Q: The target is a lipocalin-like protein from Christiangramia: MKNLLILLSVLFLTGCSSDDETISDTAIEGIWEKTSMLDSNEFDELDENMNYEYVIQYKFLDNGKFESYTFIRAIESSEIAGYMFKELGTFSVGNNRLTLLSDRWISQDDLGSLQSLQELSLNEEDIEWSFNYKLEQNTLIFNFDPCGPAEFCVGSITLNKVK

The starting binder is: SSEEVEKIKKKLIRKVRKASGRGRISDEKIKEILQELLDENEDISEEDKEDLLDALNDYLSENTSKENVFEILKKIFDEVFEKR

Folding the sequences together gives this model.
């Protein structure tokens, strides 16, 4: 009797492992963007008669991986004019901290042009970055650690969930 | 010329924006970027190049707010080339 009850308990736990595989319970998963207006004069490739935005995008996947893209987008058409950065890697959360471990690709400055995603060049590998985060209904806030007096730093960024 | 000054300012802003992709950049990196751009330029006088570097160093050494690096970069060009 004792061994049968143990076997049944093990079978139920093992057979119900699908609860672990339907992980959408981390609210950070999804696509998040911060946008800001871009002066079209900043890049020669941009049409002075169009409106552009600078976009920082984070995608947090259900497999512990993340992707980040920074690009310029035409507001009216949503067409991407070019990419500045991408990062590919893994993330973890704990104790209200987000930790990213990634490789980073950047655009080539020497061309003087905005680049496609495929034209980005690997710049740095195995970068670890850790900071506090706060998640509210449809906003994700990164609260960065203070930097030193010989540095400029953004204190925080606020991202909104993309539909 | 005024056109060449604008080209250098644009390149500086673009390079600093790309170098600060994680929302932070050191004073030393900003100085390095400006120095490299000026070393490659032959249209701006050596006196004006020196004035730009001095203005940057003055802004970076002061306890001026460092919340918006791009405002500082625009201001050094205004101080050296534009008058009000």
């Amino acid at each position: 009797m004792k061994n049968l009850l143990i076997l049944l308990s093990v079978l139920f736990l093992t057979g119900c492992s699908s609860d672990d595989e339907t992980i959408s319970d981390t609210a950070i998963e999804g696509i998040w963007e911060k946008t800001s207006m871009l002066d079209s004069n900043e890049f020669d490739e941009l049409d002075e008669n169009m409106n552009y935005e600078y976009v920082i995008q984070y995608k947090f996947l259900d497999n512990g991986k993340f992707e980040s893209y920074t690009f310029i987008r035409a507001i009216e058409s949503s067409e991407i004019a070019g990419y500045m950065f991408k990062e590919l890697g893994t993330f973890s959360v704990g104790n209200n901290r987000l930790t990213l471990l990634s490789d980073r690709w950047i655009s080539q400055d020497d061309l003087g042009s905005l680049q496609s995603l495929q034209e980005l060049s690997l710049n740095e590998e195995d970068i670890e970055w850790s900071f506090n985060y706060k998640l509210e209904q449809n906003t994700l806030i990164f609260n960065f650690d203070p930097c030193g007096p010989a540095e400029f730093c953004v204190g925080s960024i606020t991202l909104n969930k993309v539909k | 010329s005024s056109e060449e000054v604008e080209k250098i300012k644009k390149k500086l802003i673009r390079k600093v924006r790309k170098a600060s992709g994680r929302g932070r950049i050191s004073d030393e990196k900003i100085k390095e970027i400006l120095q490299e751009l000026l070393d490659e330029n032959e249209d701006i006088s050596e006196e004006d190049k020196e004035d730009l570097l001095d203005a940057l160093n003055d802004y970076l050494s002061e306890n001026t707010s460092k919340e918006n690096v791009f405002e500082i970069l625009k201001k050094i060009f205004d101080e050296v080339f534009e008058k009000r």

A: All structures and binding effects here are computed estimates, untested by experiment.

Q: The first design swaps binder Ile30 to Met and Val69 to Ile. Both original residues rest against target Phe152. Does that help, hurt or neither?

A: It is predicted to be neutral. Both replacements still touch Phe152, which seems to tolerate modest changes among its hydrophobic neighbors. The starting binder remains the current lead.

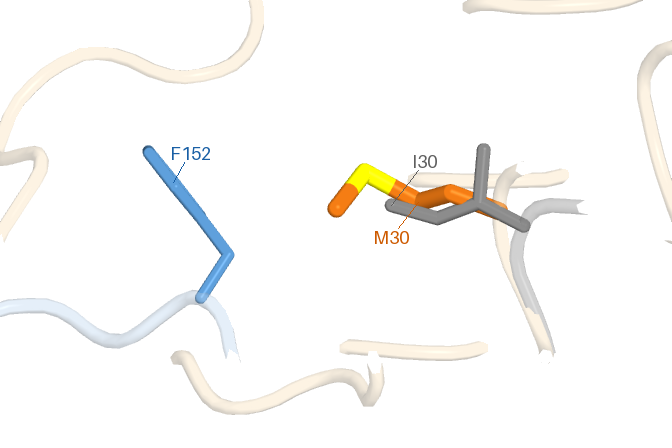
Ile30 to Met beside target Phe152, with old side chains gray, new ones orange and target residues blue. In every panel, a dashed line is a polar contact in that particular model; a bond that most other predictions lack is treated as absent in the text.

Q: Take Arg17 to Gln, Ile25 to Tyr, Ser26 to Ala and Ile30 to Met. Arg17 forms a salt bridge with target Glu42, Ile25 pairs backbones with Phe152, Ser26 grazes Ala150, and Ile30 touches Phe152. Is affinity likely to rise or fall?

A: It is predicted to fall sharply. No reliable bound arrangement emerges, so contacts cannot explain why, though Gln cannot supply a salt bridge.

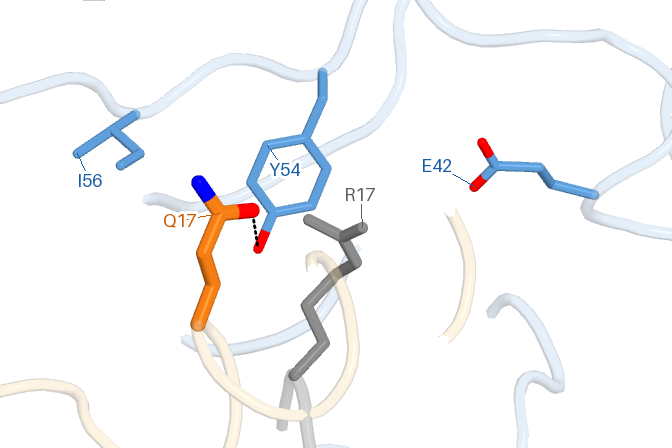
Arg17 to Gln near target Glu42 and Tyr54.

Q: What would you expect from Lys10 to Leu and Arg24 to Lys? Lys10 bonds to target Asn41 and Asp44, while Arg24 lies against Glu151 and Cys153.

A: Expect roughly unchanged binding, so the lead stands. Leu10 only touches Asn41, while Lys24 adds a salt bridge to Glu151. Loss and gain may cancel.

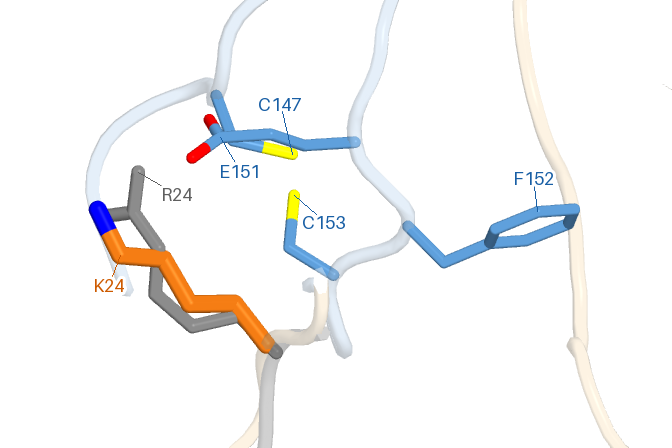
Arg24 to Lys beside target Glu151 and Cys153.

Q: Is binding gained or reduced with Asp27 to His and Thr64 to Asn? Asp27 pairs backbones with target Ala150, and Thr64 has no lasting contact.

A: Gained, in the prediction, making this the current lead. His27 keeps the backbone bond and also covers Glu151 and Phe152, while Asn64 just brushes Phe152. The ring's broader contact and one less negative charge near Glu151 plausibly help, though neither swap appears alone.

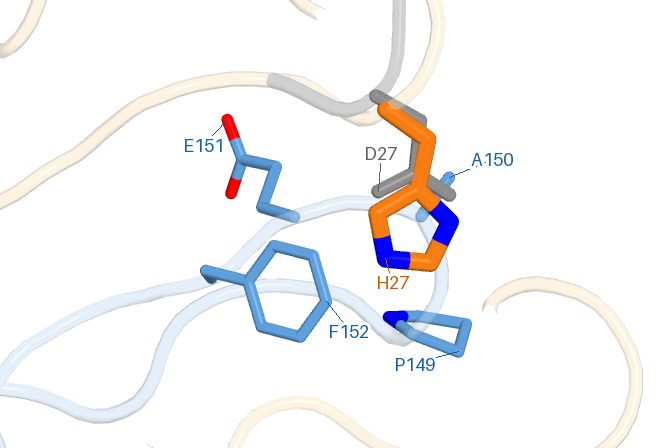
Asp27 to His beside target Ala150, Glu151 and Phe152.

Q: Do Arg24 to Met and His27 to Tyr tighten or loosen the complex? Arg24 now bonds to target Asp145's backbone and touches Glu151. His27 spans target residues 150 to 152.

A: They loosen the modelled complex. Tyr27 preserves those contacts and adds a bond to Pro149, but Met24 loses Asp145 and Glu151. Removing a positive charge beside acidic residues is the likelier cost.

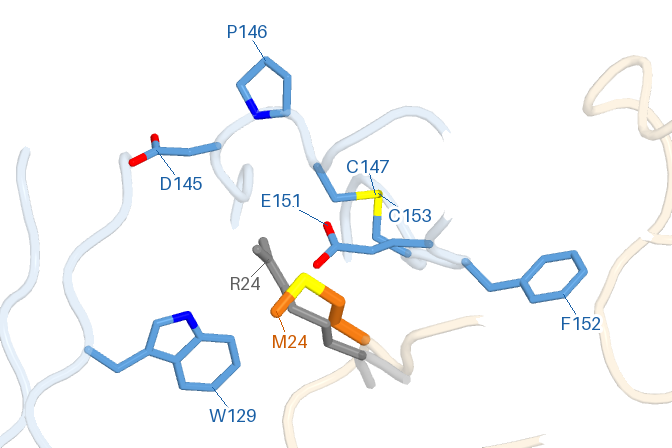
Arg24 to Met near target Asp145, Glu151 and Cys153.

Q: Consider Arg14 to Leu, Arg17 to Tyr, Ile25 to Trp and Leu60 to Asp. Arg14 contacts target Phe43 and Leu111, Arg17 pairs with Glu42, and the other two meet Phe152. The predicted effect?

A: Decline. The binder shifts, and Leu14, Tyr17 and Trp25 find new nonpolar contacts. These apparently cannot repay losing the Glu42 salt bridge and residue 60's contact with Phe152.

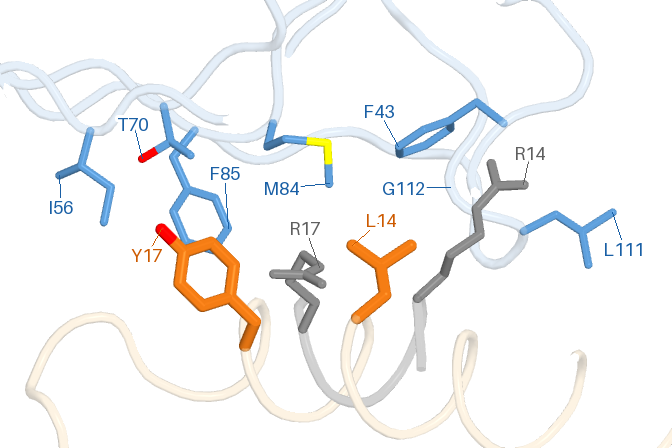
Arg14 to Leu and Arg17 to Tyr near target Phe43, Met84 and Phe85.

Q: How do you rate Arg24 to His and Ile30 to Ala? Arg24 reaches target Asp145 and Glu151, and Ile30 leans on Phe152.

A: They hurt predicted binding. His24, shorter and mostly uncharged, misses both acidic residues, and little Ala30 hardly reaches Phe152. Either could be responsible.

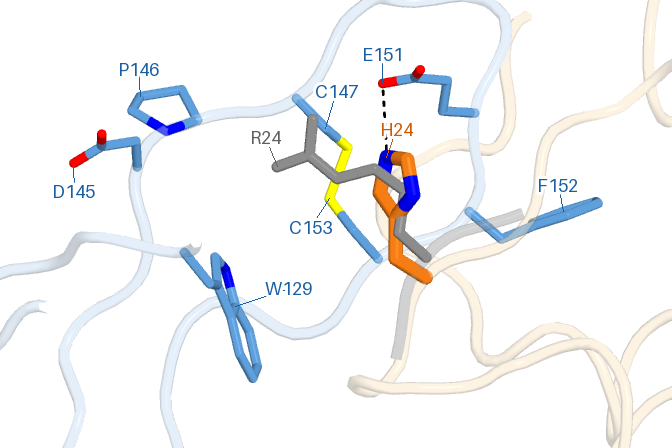
Arg24 to His near target Asp145, Glu151 and Cys153.

Q: Assess Lys10 to Arg, Arg22 to Tyr, Ser65 to Ala and Glu67 to Leu. Lys10 bonds to target Asn41 and Asp44. Arg22 bonds to Glu87 and Ser102 and lies against Trp129. The others only skim the Phe152 region.

A: This design is expected to lose affinity. Arg10 retains Lys10's bonds, Ala65 loses contact, and Leu67 adds nothing. Tyr22 still touches Trp129 but drops Ser102 and trades the Glu87 salt bridge for a hydrogen bond, suggesting charge matters there.

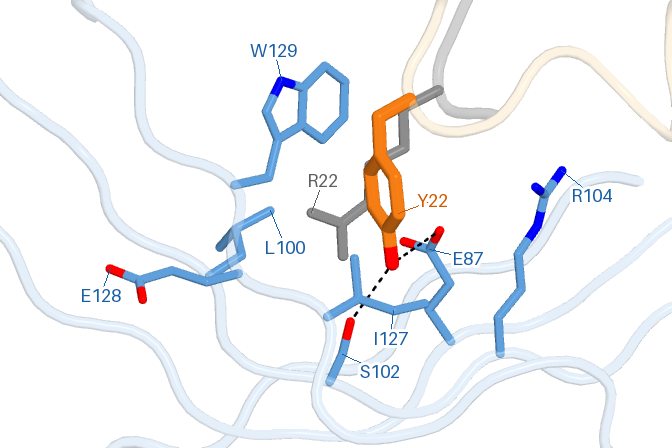
Arg22 to Tyr among target Glu87, Ser102 and Trp129.

Q: What about Arg14 to Met, Arg22 to Leu, Arg24 to Tyr and Ser65 to Trp? The arginines bond to target Leu111, Glu87 and Asp145, respectively, and Ser65 grazes Phe152.

A: Expect much weaker binding. All three bonds vanish. Met14 touches Phe43, Leu22 and Tyr24 meet Trp129, and Trp65 meets Phe152, but hydrophobic contact seems a poor substitute for arginines on this acidic target.

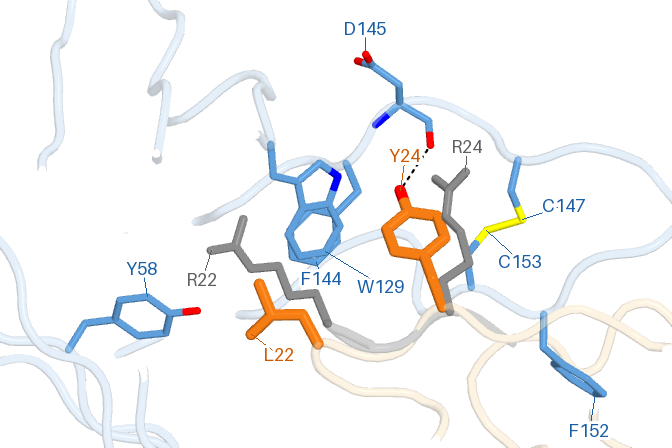
Arg24 to Tyr and Arg22 to Leu near target Tyr58, Trp129 and Cys147.

Q: Is binding gained or reduced with Ser1 to Gly, Glu47 to Lys, Leu60 to Phe and Val69 to Gly? Only Leu60 and Val69 touch the target, both at Phe152.

A: Reduced, the prediction says. Phe60 keeps that contact, Gly69 loses it, and the others stay clear. Altered packing around Phe152 may contribute, but the contacts single out no cause.

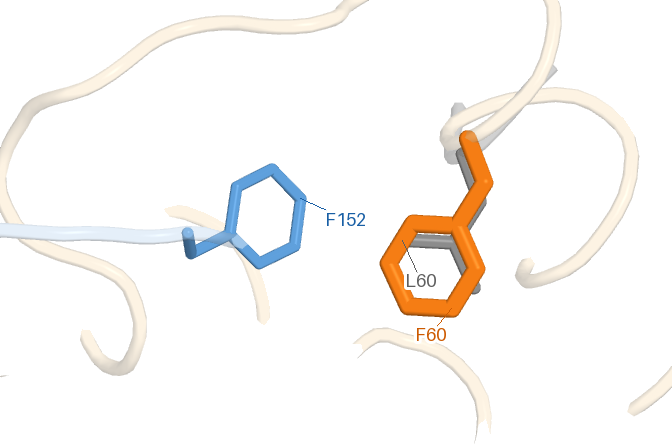
Leu60 to Phe beside target Phe152.

Q: Take Arg14 to Asp, Lys18 to Leu, Ser20 to Leu and Arg22 to Asn. Arg14 bonds to target Leu111, Lys18 to Ser107 and Asp109, and Arg22 to Glu87. Ser20 brushes Arg104. Tighter or looser?

A: Looser, as modelled. Those bonds disappear, and Asp14 makes almost no contact. Leu18 finds Met84, Leu20 finds Val154, and Asn22 bonds to Tyr58, but shedding three positive charges probably outweighs this.

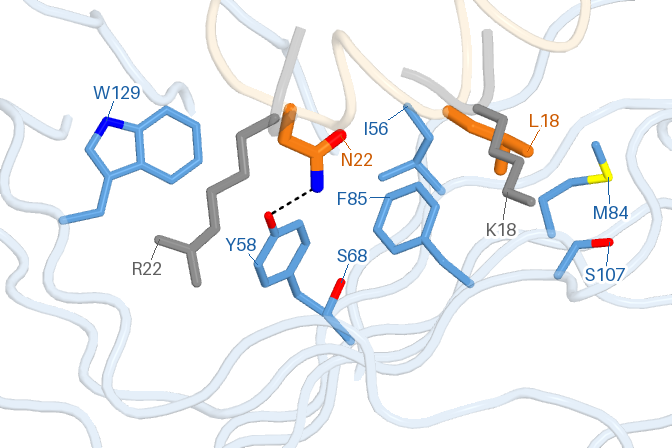
Arg22 to Asn and Lys18 to Leu near target Tyr58, Met84 and Trp129.

Q: What is predicted for Lys10 to Tyr and Val69 to Gly? Lys10 bonds to target Asn41 and Asp44, and Val69 touches Phe152.

A: Improvement, so this becomes the current lead. Tyr10 gives up the salt bridge and lies across Asn41 and Glu42, while Gly69 pairs backbones with Cys153. Removing the side chain may allow a closer approach, but Gly69 made no such bond earlier, so context seems to matter.

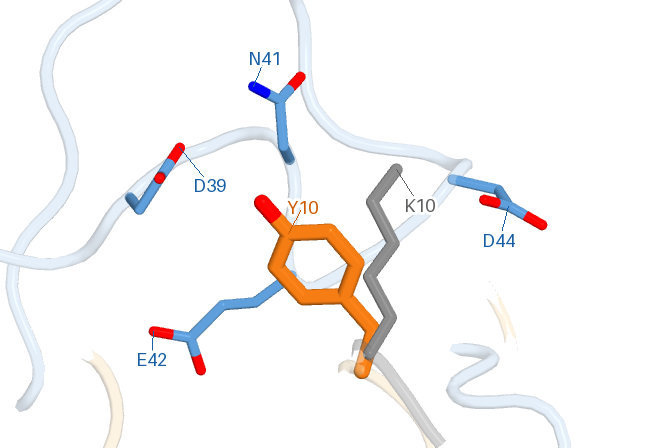
Lys10 to Tyr near target Asn41, Glu42 and Asp44.

Q: Rate Tyr10 to Lys, Ile30 to Val, Asn64 to Ser and Lys66 to Leu. Tyr10 covers target Asn41 and Glu42, and Ile30 touches Phe152. Asn64 now bonds to Ala150 and Glu151, and Lys66 to Glu151 and Cys153.

A: They hurt, by the prediction, and the binder shifts. Lys10 regains Asp44, Val30 keeps Phe152, and Leu66 spreads over Phe152, Cys153 and Val154. Ser64 bonds to Cys153 instead of its former partners. Losing the ring at 10 or the amide at 64 may be the cost.

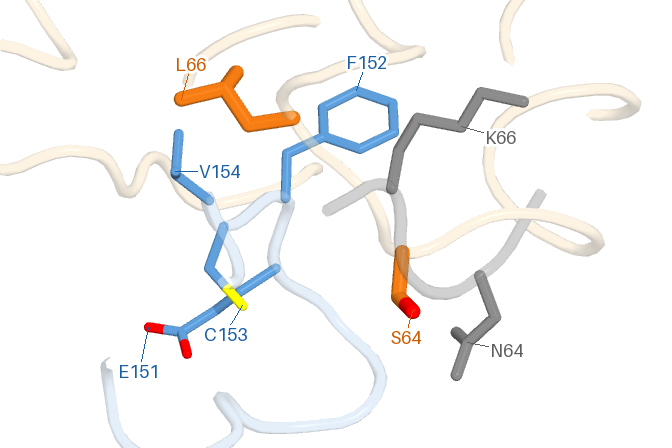
Lys66 to Leu and Asn64 to Ser along target Glu151 to Val154, with the old binder overlaid on the new pose.

Q: Assess Ile30 to Val, Asn63 to Ser, Ser65 to Asp and Lys66 to Leu. Ile30 and Lys66 touch target Phe152, Asn63 grazes it, and Ser65 bonds to Gly148.

A: This design is expected to gain affinity and becomes the current lead. Val30 holds Phe152, while Ser63 and Asp65 make only glancing contact. Leu66 again covers Phe152 through Val154, a nonpolar stretch that plausibly suits it. The previous design shares Val30 and Leu66, which strengthens the case for keeping Tyr10 or Asn64.

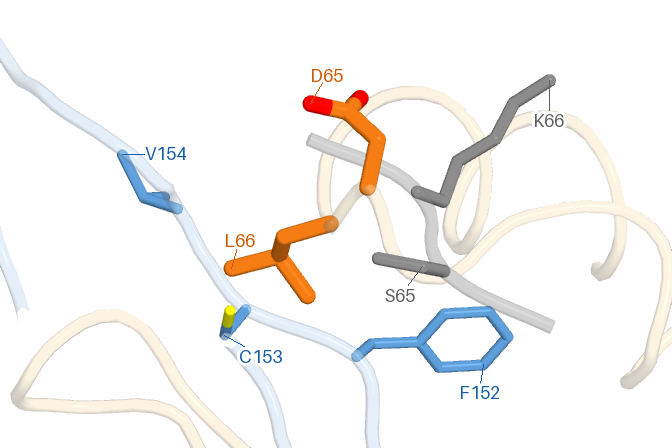
Lys66 to Leu and Ser65 to Asp beside target Phe152, Cys153 and Val154, with the old binder overlaid on the new pose.

Q: What would you expect from Leu60 to Ile and Ile72 to Leu? Both originals sit against target Phe152.

A: Expect about the same binding, leaving the lead in place. Ile60 keeps contact and Leu72 eases away. Similar size and hydrophobicity probably suffice here.

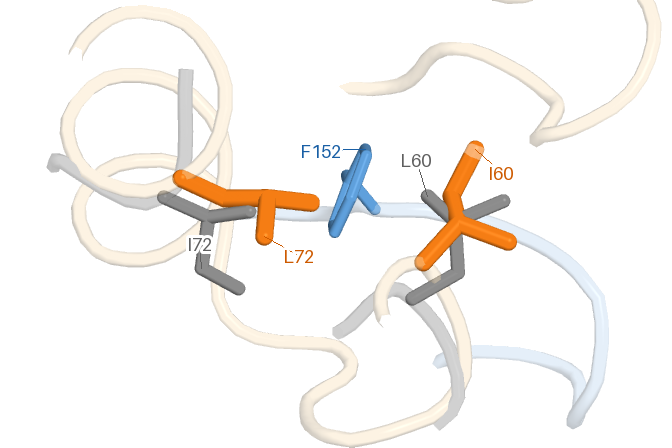
Leu60 to Ile and Ile72 to Leu around target Phe152.

Q: Is binding gained or reduced with Arg22 to Thr and Ser26 to Tyr? Arg22 bonds to target Glu87 and Ser102, close to positively charged Arg104. Ser26 skims Ala150 and Glu151.

A: Predicted binding is reduced. Tyr26 settles against Glu151, but short Thr22 loses both bonds and scarcely reaches Trp129. Arginine's contacts apparently outweigh any repulsion from Arg104.

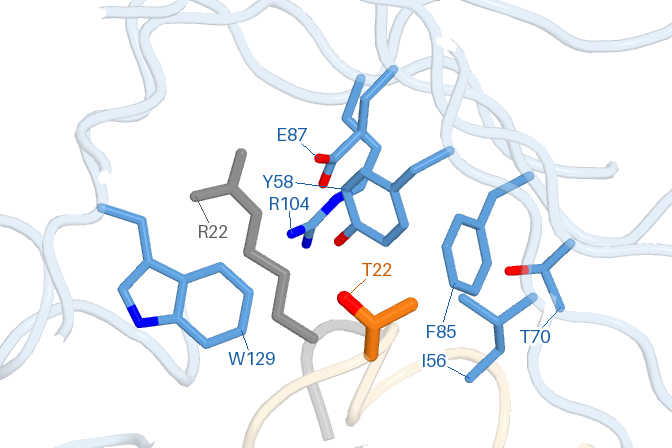
Arg22 to Thr near target Glu87, Arg104 and Trp129.

Q: Which design comes out best overall?

A: The current lead, carrying Tyr10, His27, Val30, Ser63, Asn64, Asp65, Leu66 and Gly69. It is predicted to bind far better than the start, with a confidently modelled interface: SSEEVEKIKYKLIRKVRKASGRGRISHEKVKEILQELLDENEDISEEDKEDLLDALNDYLSESNDLENGFEILKKIFDEVFEKR

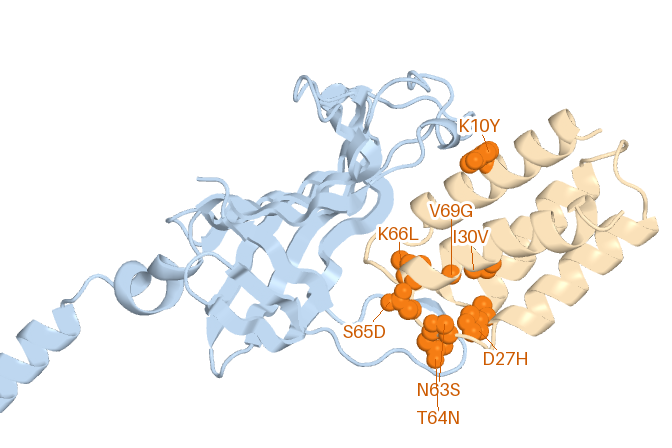
The final complex, with the target pale blue, the binder pale orange and changed side chains as orange spheres.

Q: What does this target want from a binder?

A: The predictions favor long, positive side chains facing its acidic residues: binder Arg17 at target Glu42, Arg22 at Glu87, Arg or Lys24 at Glu151, and Lys15 and Lys18 at Asp110, with Arg14 bonding to nearby backbone. They also favor medium-sized hydrophobic residues at binder positions 25, 30, 60, 66 and 72 around target Phe152.

Binder residues 23, 25, 27, 64 and 66 secure the target's 150 to 154 stretch through backbone bonds. Rings at binder positions 10 and 27 and Asn at 64 accompany predicted gains, though no swap is isolated. The predictions argue against trading the interface arginines for neutral or acidic residues, even when new packing appears, and against Ala30 or Asp60 beside target Phe152.